Nanobody recognition of a bacterial four-helix bundle protein

The starting design was a nanobody modelled against helices and adjoining loops of its target, a bacterial four-helix bundle protein.

Target sequence: MMEIKSFEDLEVWKRAKELAVKIYKLTTTFPKDEIFGTTSQIKRAVLSVPANIAEGFGRYHYLDKAKFYLNARGSLFELKSHLLVAADLKFMDETLTKQLTEDIDQIGIKINNLISATRRRASEQ

Starting nanobody: QVQLQESGGGLVQAGGSLRLSCAASGSIYSLLNAGWYRQAPGKEREFVATITRDGSTNYADSVKGRFTISRDNAKNTVYLQMNSLKPEDTAVYYCAVLVLLGRSTSALDLYWGQGTQVTVSS

Backbone model:
Amino acid sequence: MMEIKSFEDLEVWKRAKELAVKIYKLTTTFPKDEIFGTTSQIKRAVLSVPANIAEGFGRYHYLDKAKFYLNARGSLFELKSHLLVAADLKFMDETLTKQLTEDIDQIGIKINNLISATRRRASEQ
Amino acid sequence: QVQLQESGGGLVQAGGSLRLSCAASGSIYSLLNAGWYRQAPGKEREFVATITRDGSTNYADSVKGRFTISRDNAKNTVYLQMNSLKPEDTAVYYCAVLVLLGRSTSALDLYWGQGTQVTVSS
Repeated sequence: MMEIKSFEDLEVWKRAKELAVKIYKLTTTFPKDEIFGTTSQIKRAVLSVPANIAEGFGRYHYLDKAKFYLNARGSLFELKSHLLVAADLKFMDETLTKQLTEDIDQIGIKINNLISATRRRASEQ
Repeated sequence: QVQLQESGGGLVQAGGSLRLSCAASGSIYSLLNAGWYRQAPGKEREFVATITRDGSTNYADSVKGRFTISRDNAKNTVYLQMNSLKPEDTAVYYCAVLVLLGRSTSALDLYWGQGTQVTVSS
């Protein structure tokens, strides 16, 4: 069993960080006139996912932790929405879109598990 | 490992044409989005054109109607046909390709060419 000493040890954080880097590389190929539109919104949402996980990890109280993990999940859903819009705008083809949304969905499962574990800890004496 | 070989740059008079090529080689599962970018001395690198794997294109306003991006997926090669060239088009042109190195998006990465000089004389 791996010992968790930092948010950097959390698999969900590692996966969210990796996604953020891939999304930044992806948006390099988006049209320049989206720099303040779709690109800006995608970058903000994807950075918020690992940031909220890290902040939740740093909170002392489990109810506070859960609030940040819920925010991370919310940002992940926002990201997915923006990517689906980008696909309809033809910034990405169907195959790339499917692969990214599957990766996002897997991260969502991990965030849900983190939320459930955190809520369970909050209810214990 | 992925390598990009750019070619087709050079010196041309205003109103002339050039065709840039960017050939990707190495361990490539799929070549995804690709694009051309340019950097003039003292300026930031700027977007010129992009193309998705299925052929959807986007262009900077300054090049619309003059430049055409295209691709040959069998050769993993991207092209930029530049017509009606202007002195303002003078820059180092870089290709960038988003590459899937395996079946999973965990193997997704962005590669840049070394650049090719385009000089348009008035």

Residues are numbered sequentially along each chain, not by an antibody scheme. All structures and changes in binding came from computation, not experiment.

All three of the nanobody's binding loops (CDRs) took part. In CDR1, Leu32 lay against target Leu96, and Asn33 hydrogen-bonded to target Thr29 and the Phe91 backbone. CDR2 covered target Thr29, Pro31 and Phe91 to Asp93, while CDR3 reached the target's helical residues Lys22, Lys25, Leu26, Thr28 and Gln99. Framework residues Tyr37, Phe47 and Trp112 added contacts around target Thr28, Pro31 and Lys32. Each variant carried mutations in the nanobody and was compared with the template, the best design up to that point.

1. The mutation p.Ala107Asp placed an acid at a CDR3 position with no lasting target contact. The variant scored above the starting design and became the template. Asp107 also made no steady contact, although binder Thr105 now touched target Leu100. The contacts did not clearly explain the gain.

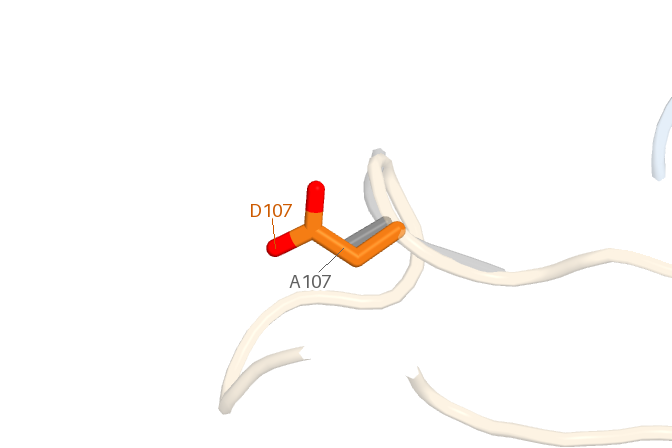
The site of p.Ala107Asp, old side chain gray and new orange, with no target residue (blue in other close-ups) near enough to draw. Only one of the repeated predictions is pictured each time, with dashes for its possible hydrogen bonds; only those that persist from model to model count as bonds in the text.

2. In CDR3, p.Asp109Pro replaced the aspartate that formed a salt bridge with target Lys25. The modelled interaction became far weaker, and the template was kept. No reliable pose emerged. Proline removes the charge and restricts the backbone, and both may have mattered.

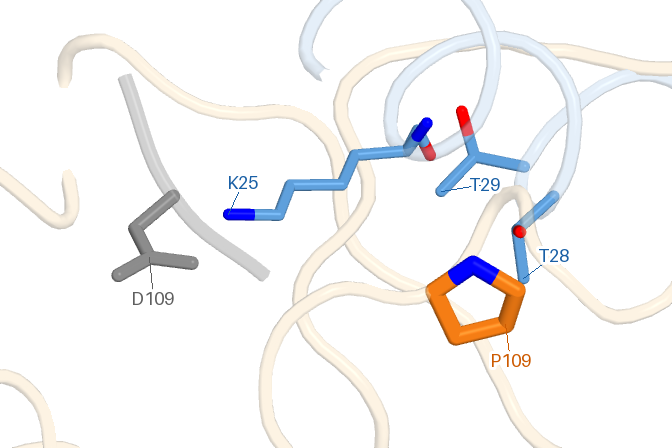
The p.Asp109Pro variant laid onto the template's pose, with target Lys25, Thr28 and Thr29.

3. This variant combined p.Thr50Ile in CDR2 with p.Leu110Ala in CDR3. Thr50 had rested on target Thr29, and Leu110 on target Lys25 and Thr28. The pair scored far below the template and was dropped. The nanobody could not be placed with confidence. Crowding at position 50 or lost packing at 110 was plausible, but the effects could not be separated.

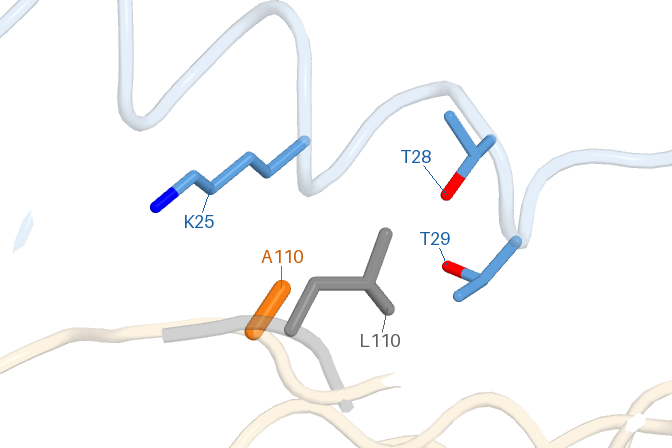
The p.Leu110Ala site beside target Lys25, Thr28 and Thr29.

4. With p.Asn33Ile, a nonpolar side chain replaced the CDR1 amide bonded to target Thr29 and the Phe91 backbone. The variant scored about level with the template and was not adopted. Ile33 packed against target Thr29 and Met92, and among other shifts, binder Asn58 gained a hydrogen bond to the backbone of target Lys90. The new contacts apparently offset those lost.

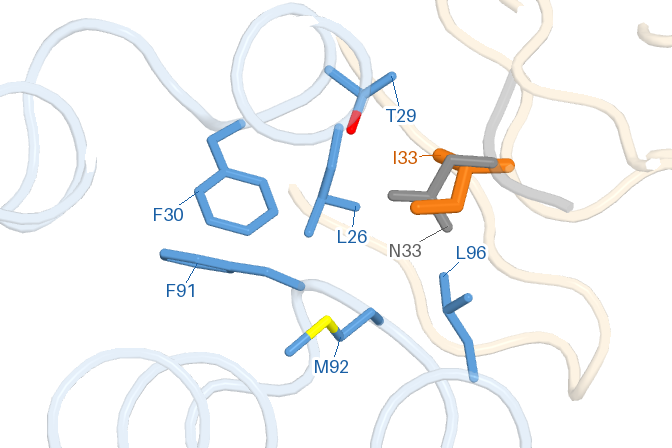
The p.Asn33Ile site among target Leu26, Thr29, Phe91 and Met92.

5. The same hydrogen-bonding asparagine was changed by p.Asn33Arg, together with p.Leu100Tyr at a CDR3 residue that only grazed target Gln99. Predicted binding weakened greatly, so the template stood. There was no trustworthy pose to inspect. A long, charged arginine may have fitted poorly in a largely nonpolar site, though the tyrosine could also have contributed.

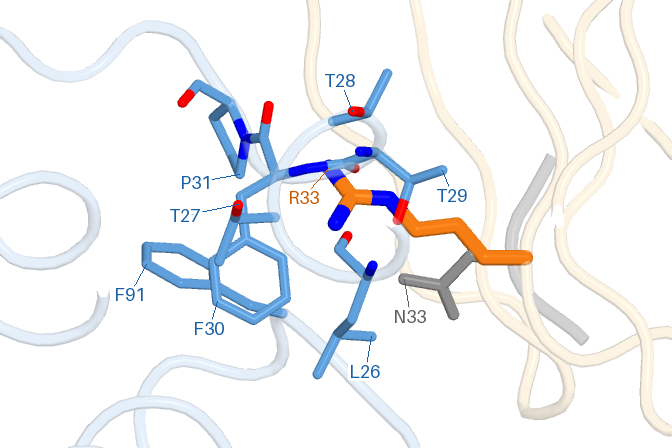
The p.Asn33Arg site, laid onto the template's pose, near target Leu26, Thr29, Phe30 and Phe91.

6. On its own, p.Asn33Tyr put an aromatic ring where the amide had met target Thr29 and Phe91. This variant scored far below the template and was set aside. Its placement on the target was uncertain. Since isoleucine had been tolerated, excess bulk was a likelier cause than loss of the amide's hydrogen bonds.

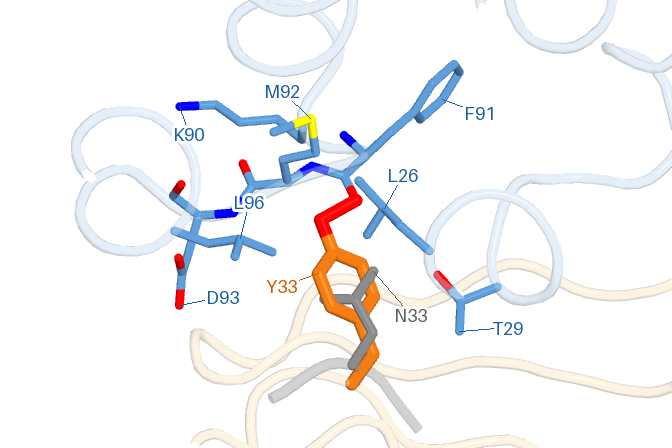
The p.Asn33Tyr site with target Leu26, Thr29, Phe91 and Met92.

7. The mutation p.Asp109Tyr exchanged the salt-bridge partner of target Lys25 for a neutral ring. The modelled interaction grew weaker, and aspartate was retained. Tyr109 only brushed the lysine, which instead hydrogen-bonded to the backbone of binder Leu108. That bond seemingly could not replace the charge pair.

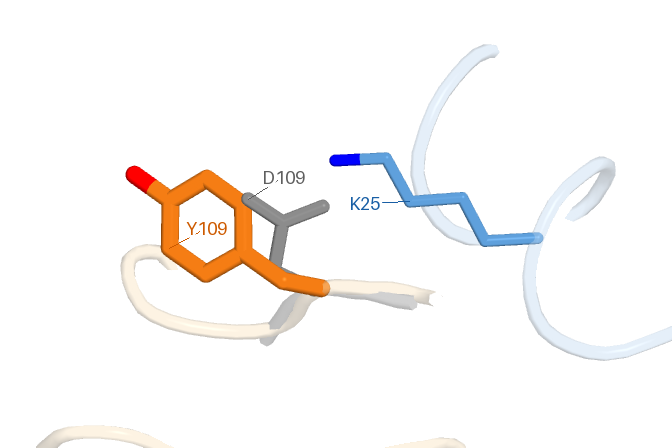
The p.Asp109Tyr site and target Lys25.

8. Two CDR1 mutations, p.Ser30Ile and p.Leu32Tyr, came together. Ser30 had no regular partner, while Leu32 lay against target Leu96. Scoring above the template, this variant replaced it. Tyr32 spanned target Thr95 and Leu96, whereas Ile30 found no steady contact. Binder Arg53 and the Thr105 backbone gained hydrogen bonds to target Thr95 and Lys22, respectively, while CDR3 lost a hydrogen bond to target Gln99 and packing on target Leu100. Broader coverage by the ring was a plausible benefit, but neither mutation was tested alone.

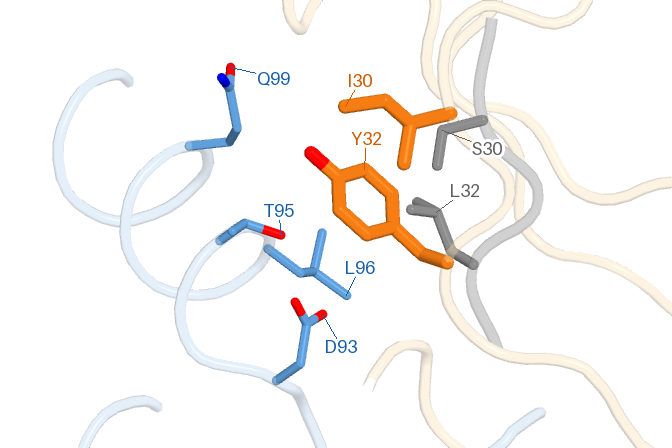
The p.Leu32Tyr and p.Ser30Ile sites with target Asp93, Thr95, Leu96 and Gln99.

9. In CDR3, p.Thr105Ile was paired with p.Ser106Asp. Thr105 had hydrogen-bonded to target Lys22 through side chain and backbone and leaned on target Gln99, while Ser106 scarcely reached that lysine. The modelled interaction became stronger, and both mutations entered the template. Ile105 packed against target Gln99, Leu100 and Asp103. Asp106 formed a salt bridge with target Lys22, despite lying near the target's acidic Glu18 and Asp103. The pair may have divided the work, one adding nonpolar surface as the other took over the lysine.

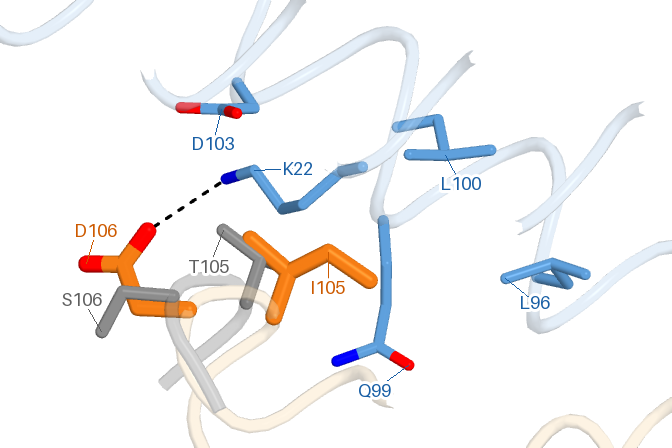
The p.Thr105Ile and p.Ser106Asp sites facing target Lys22, Gln99, Leu100 and Asp103.

10. The mutation p.Leu110Ile moved the branch point of a side chain lying against target Lys25 and Thr28. Predicted binding was essentially unchanged, and leucine stayed. Ile110 kept the same partners, although binder Arg103 lost its backbone hydrogen bond to target Gln99. Either isomer appeared to cover this patch adequately.

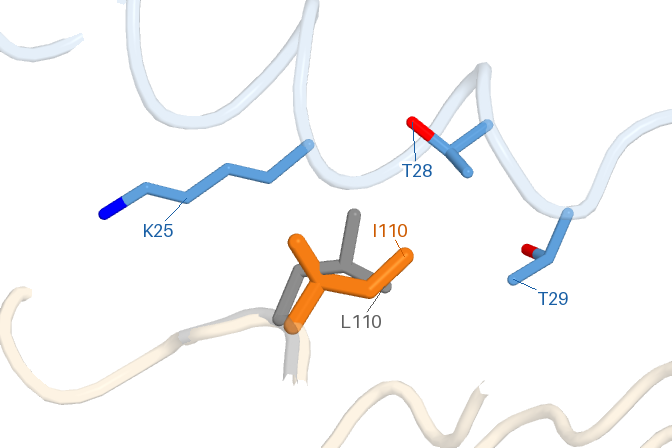
The p.Leu110Ile site beside target Lys25, Thr28 and Thr29.

11. Here p.Thr52Asn accompanied p.Ile105Val. Thr52 in CDR2 had touched target Phe91 and Met92, and Ile105 target Gln99, Leu100 and Asp103. The variant scored below the template and was not kept. Asn52 retained Met92 and bonded to the backbone of target Lys90, but lost Phe91. Val105 reached the same partners as isoleucine with one carbon fewer. Reduced nonpolar packing at either site could have explained the decline.

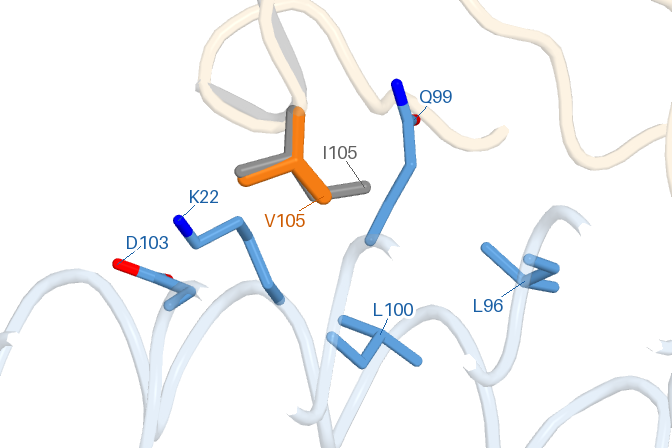
The p.Ile105Val site with target Lys22, Gln99, Leu100 and Asp103.

12. With p.Asp109Glu, the acid paired with target Lys25 was lengthened by one methylene group. The modelled interaction held about steady, leaving the template in place. Glu109 preserved the salt bridge, and the backbone of binder Leu108 also bonded to the lysine. Set beside the proline and tyrosine results, this suggested that charge mattered more than exact length.

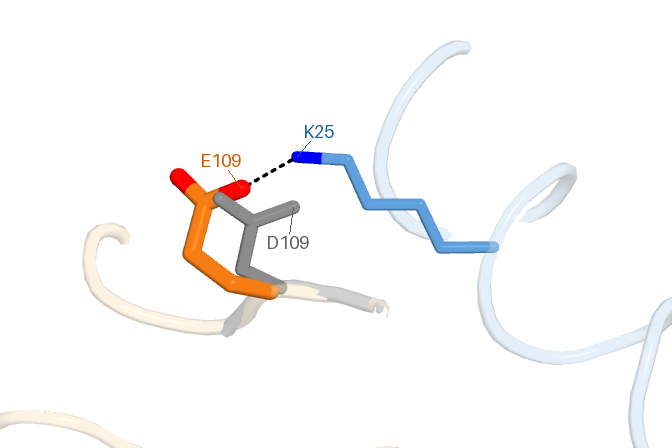
The p.Asp109Glu site and target Lys25.

13. This variant joined p.Asn33Met to p.Leu98Lys. Asn33 had bonded to target Thr29 and Phe91, and Leu98 in CDR3 had rested against target Lys25 and Leu26. It scored far below the template and was discarded. The nanobody adopted a different pose, with both new residues against target Thr29 and Lys98 hydrogen-bonded to target Thr28. A charge at a nonpolar contact beside Lys25 may have disfavored the original arrangement, although methionine's share was unknown.

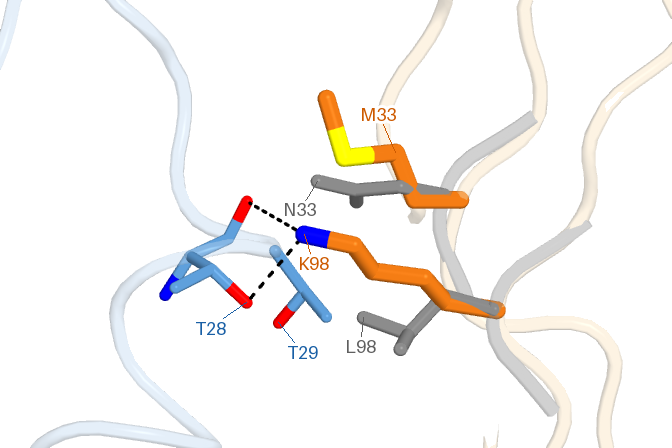
The p.Asn33Met and p.Leu98Lys sites with target Thr28 and Thr29, the template laid onto the new pose.

14. The mutation p.Ile105Ser put a small hydroxyl side chain where isoleucine had covered target Gln99, Leu100 and Asp103. A weaker modelled interaction resulted, so isoleucine remained. Ser105 still touched Gln99 and hydrogen-bonded to target Asp103 and, through its backbone, Lys22, but no longer packed against Leu100. Polar bonds, which compete with water, probably did not repay the lost nonpolar contact.

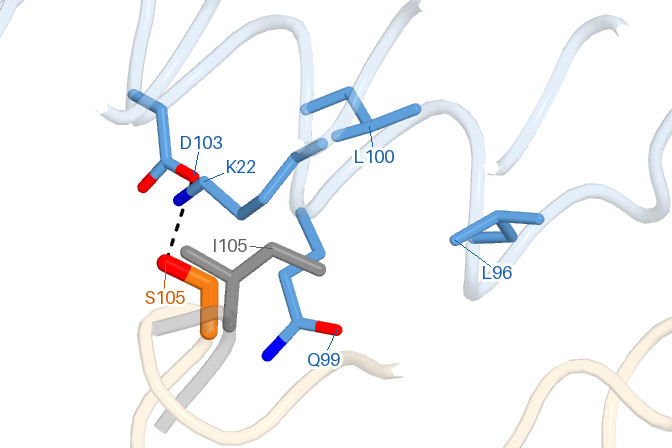
The p.Ile105Ser site facing target Lys22, Gln99, Leu100 and Asp103.

15. Together, p.Ile105Pro and p.Asp106Asn altered the residue covering target Gln99, Leu100 and Asp103 and the acid paired with target Lys22. The variant scored below the template, which was retained. Pro105 made only a backbone hydrogen bond to Lys22, and Asn106 made glancing contact with target Glu18 and Lys22. Lost packing, the lost salt bridge or both presumably outweighed any relief of repulsion between acids.

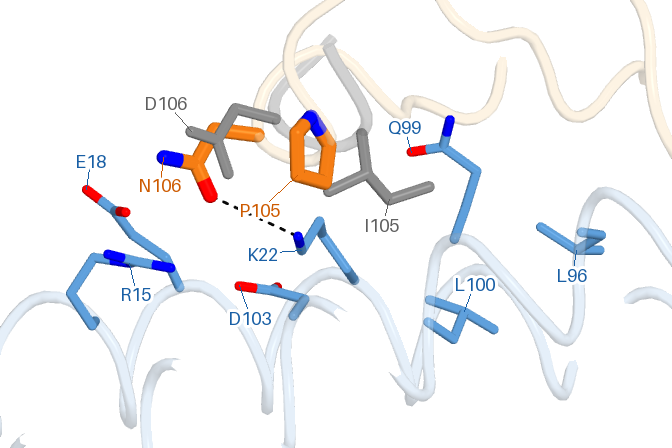
The p.Ile105Pro and p.Asp106Asn sites with target Glu18, Lys22, Gln99, Leu100 and Asp103.

The best design overall was variant 9, carrying p.Ser30Ile, p.Leu32Tyr, p.Thr105Ile, p.Ser106Asp and p.Ala107Asp. It scored far above the starting design, and its interface was predicted with confidence.

Final nanobody: QVQLQESGGGLVQAGGSLRLSCAASGSIYILYNAGWYRQAPGKEREFVATITRDGSTNYADSVKGRFTISRDNAKNTVYLQMNSLKPEDTAVYYCAVLVLLGRSIDDLDLYWGQGTQVTVSS

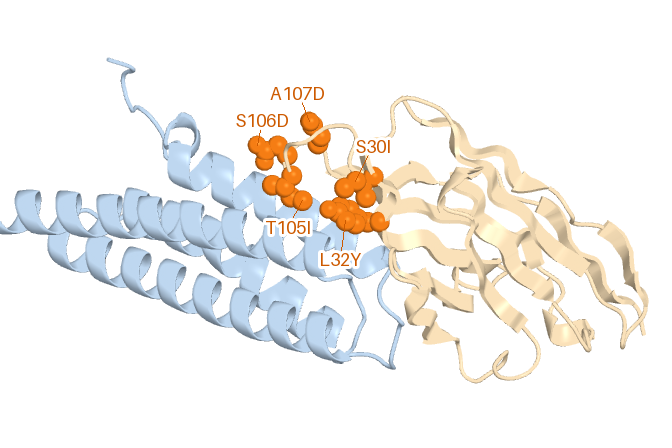
The final complex, target pale blue and nanobody pale orange, with side chains that differ from the start as orange spheres.

For this target, the predictions favored a binder that paired acids with the helical lysines and packed nonpolar side chains beside them. Binder position 109 called for aspartate or glutamate opposite target Lys25. Isoleucine suited position 105, against target Leu100, alongside an aspartate at 106 facing target Lys22, although that acid was never tested alone. Binder Tyr32, over target Thr95 and Leu96, was favored in company with Ile30, and Asp107 helped without an evident partner. Position 33 accepted a compact asparagine or isoleucine against target Thr29, and position 110 either leucine or isoleucine. Binder Thr50, Thr52 and Leu98 seemed worth keeping, on the evidence of paired mutations only. The predictions disfavored tyrosine at 33, serine at 105 and loss of the acid at 109, above all to proline.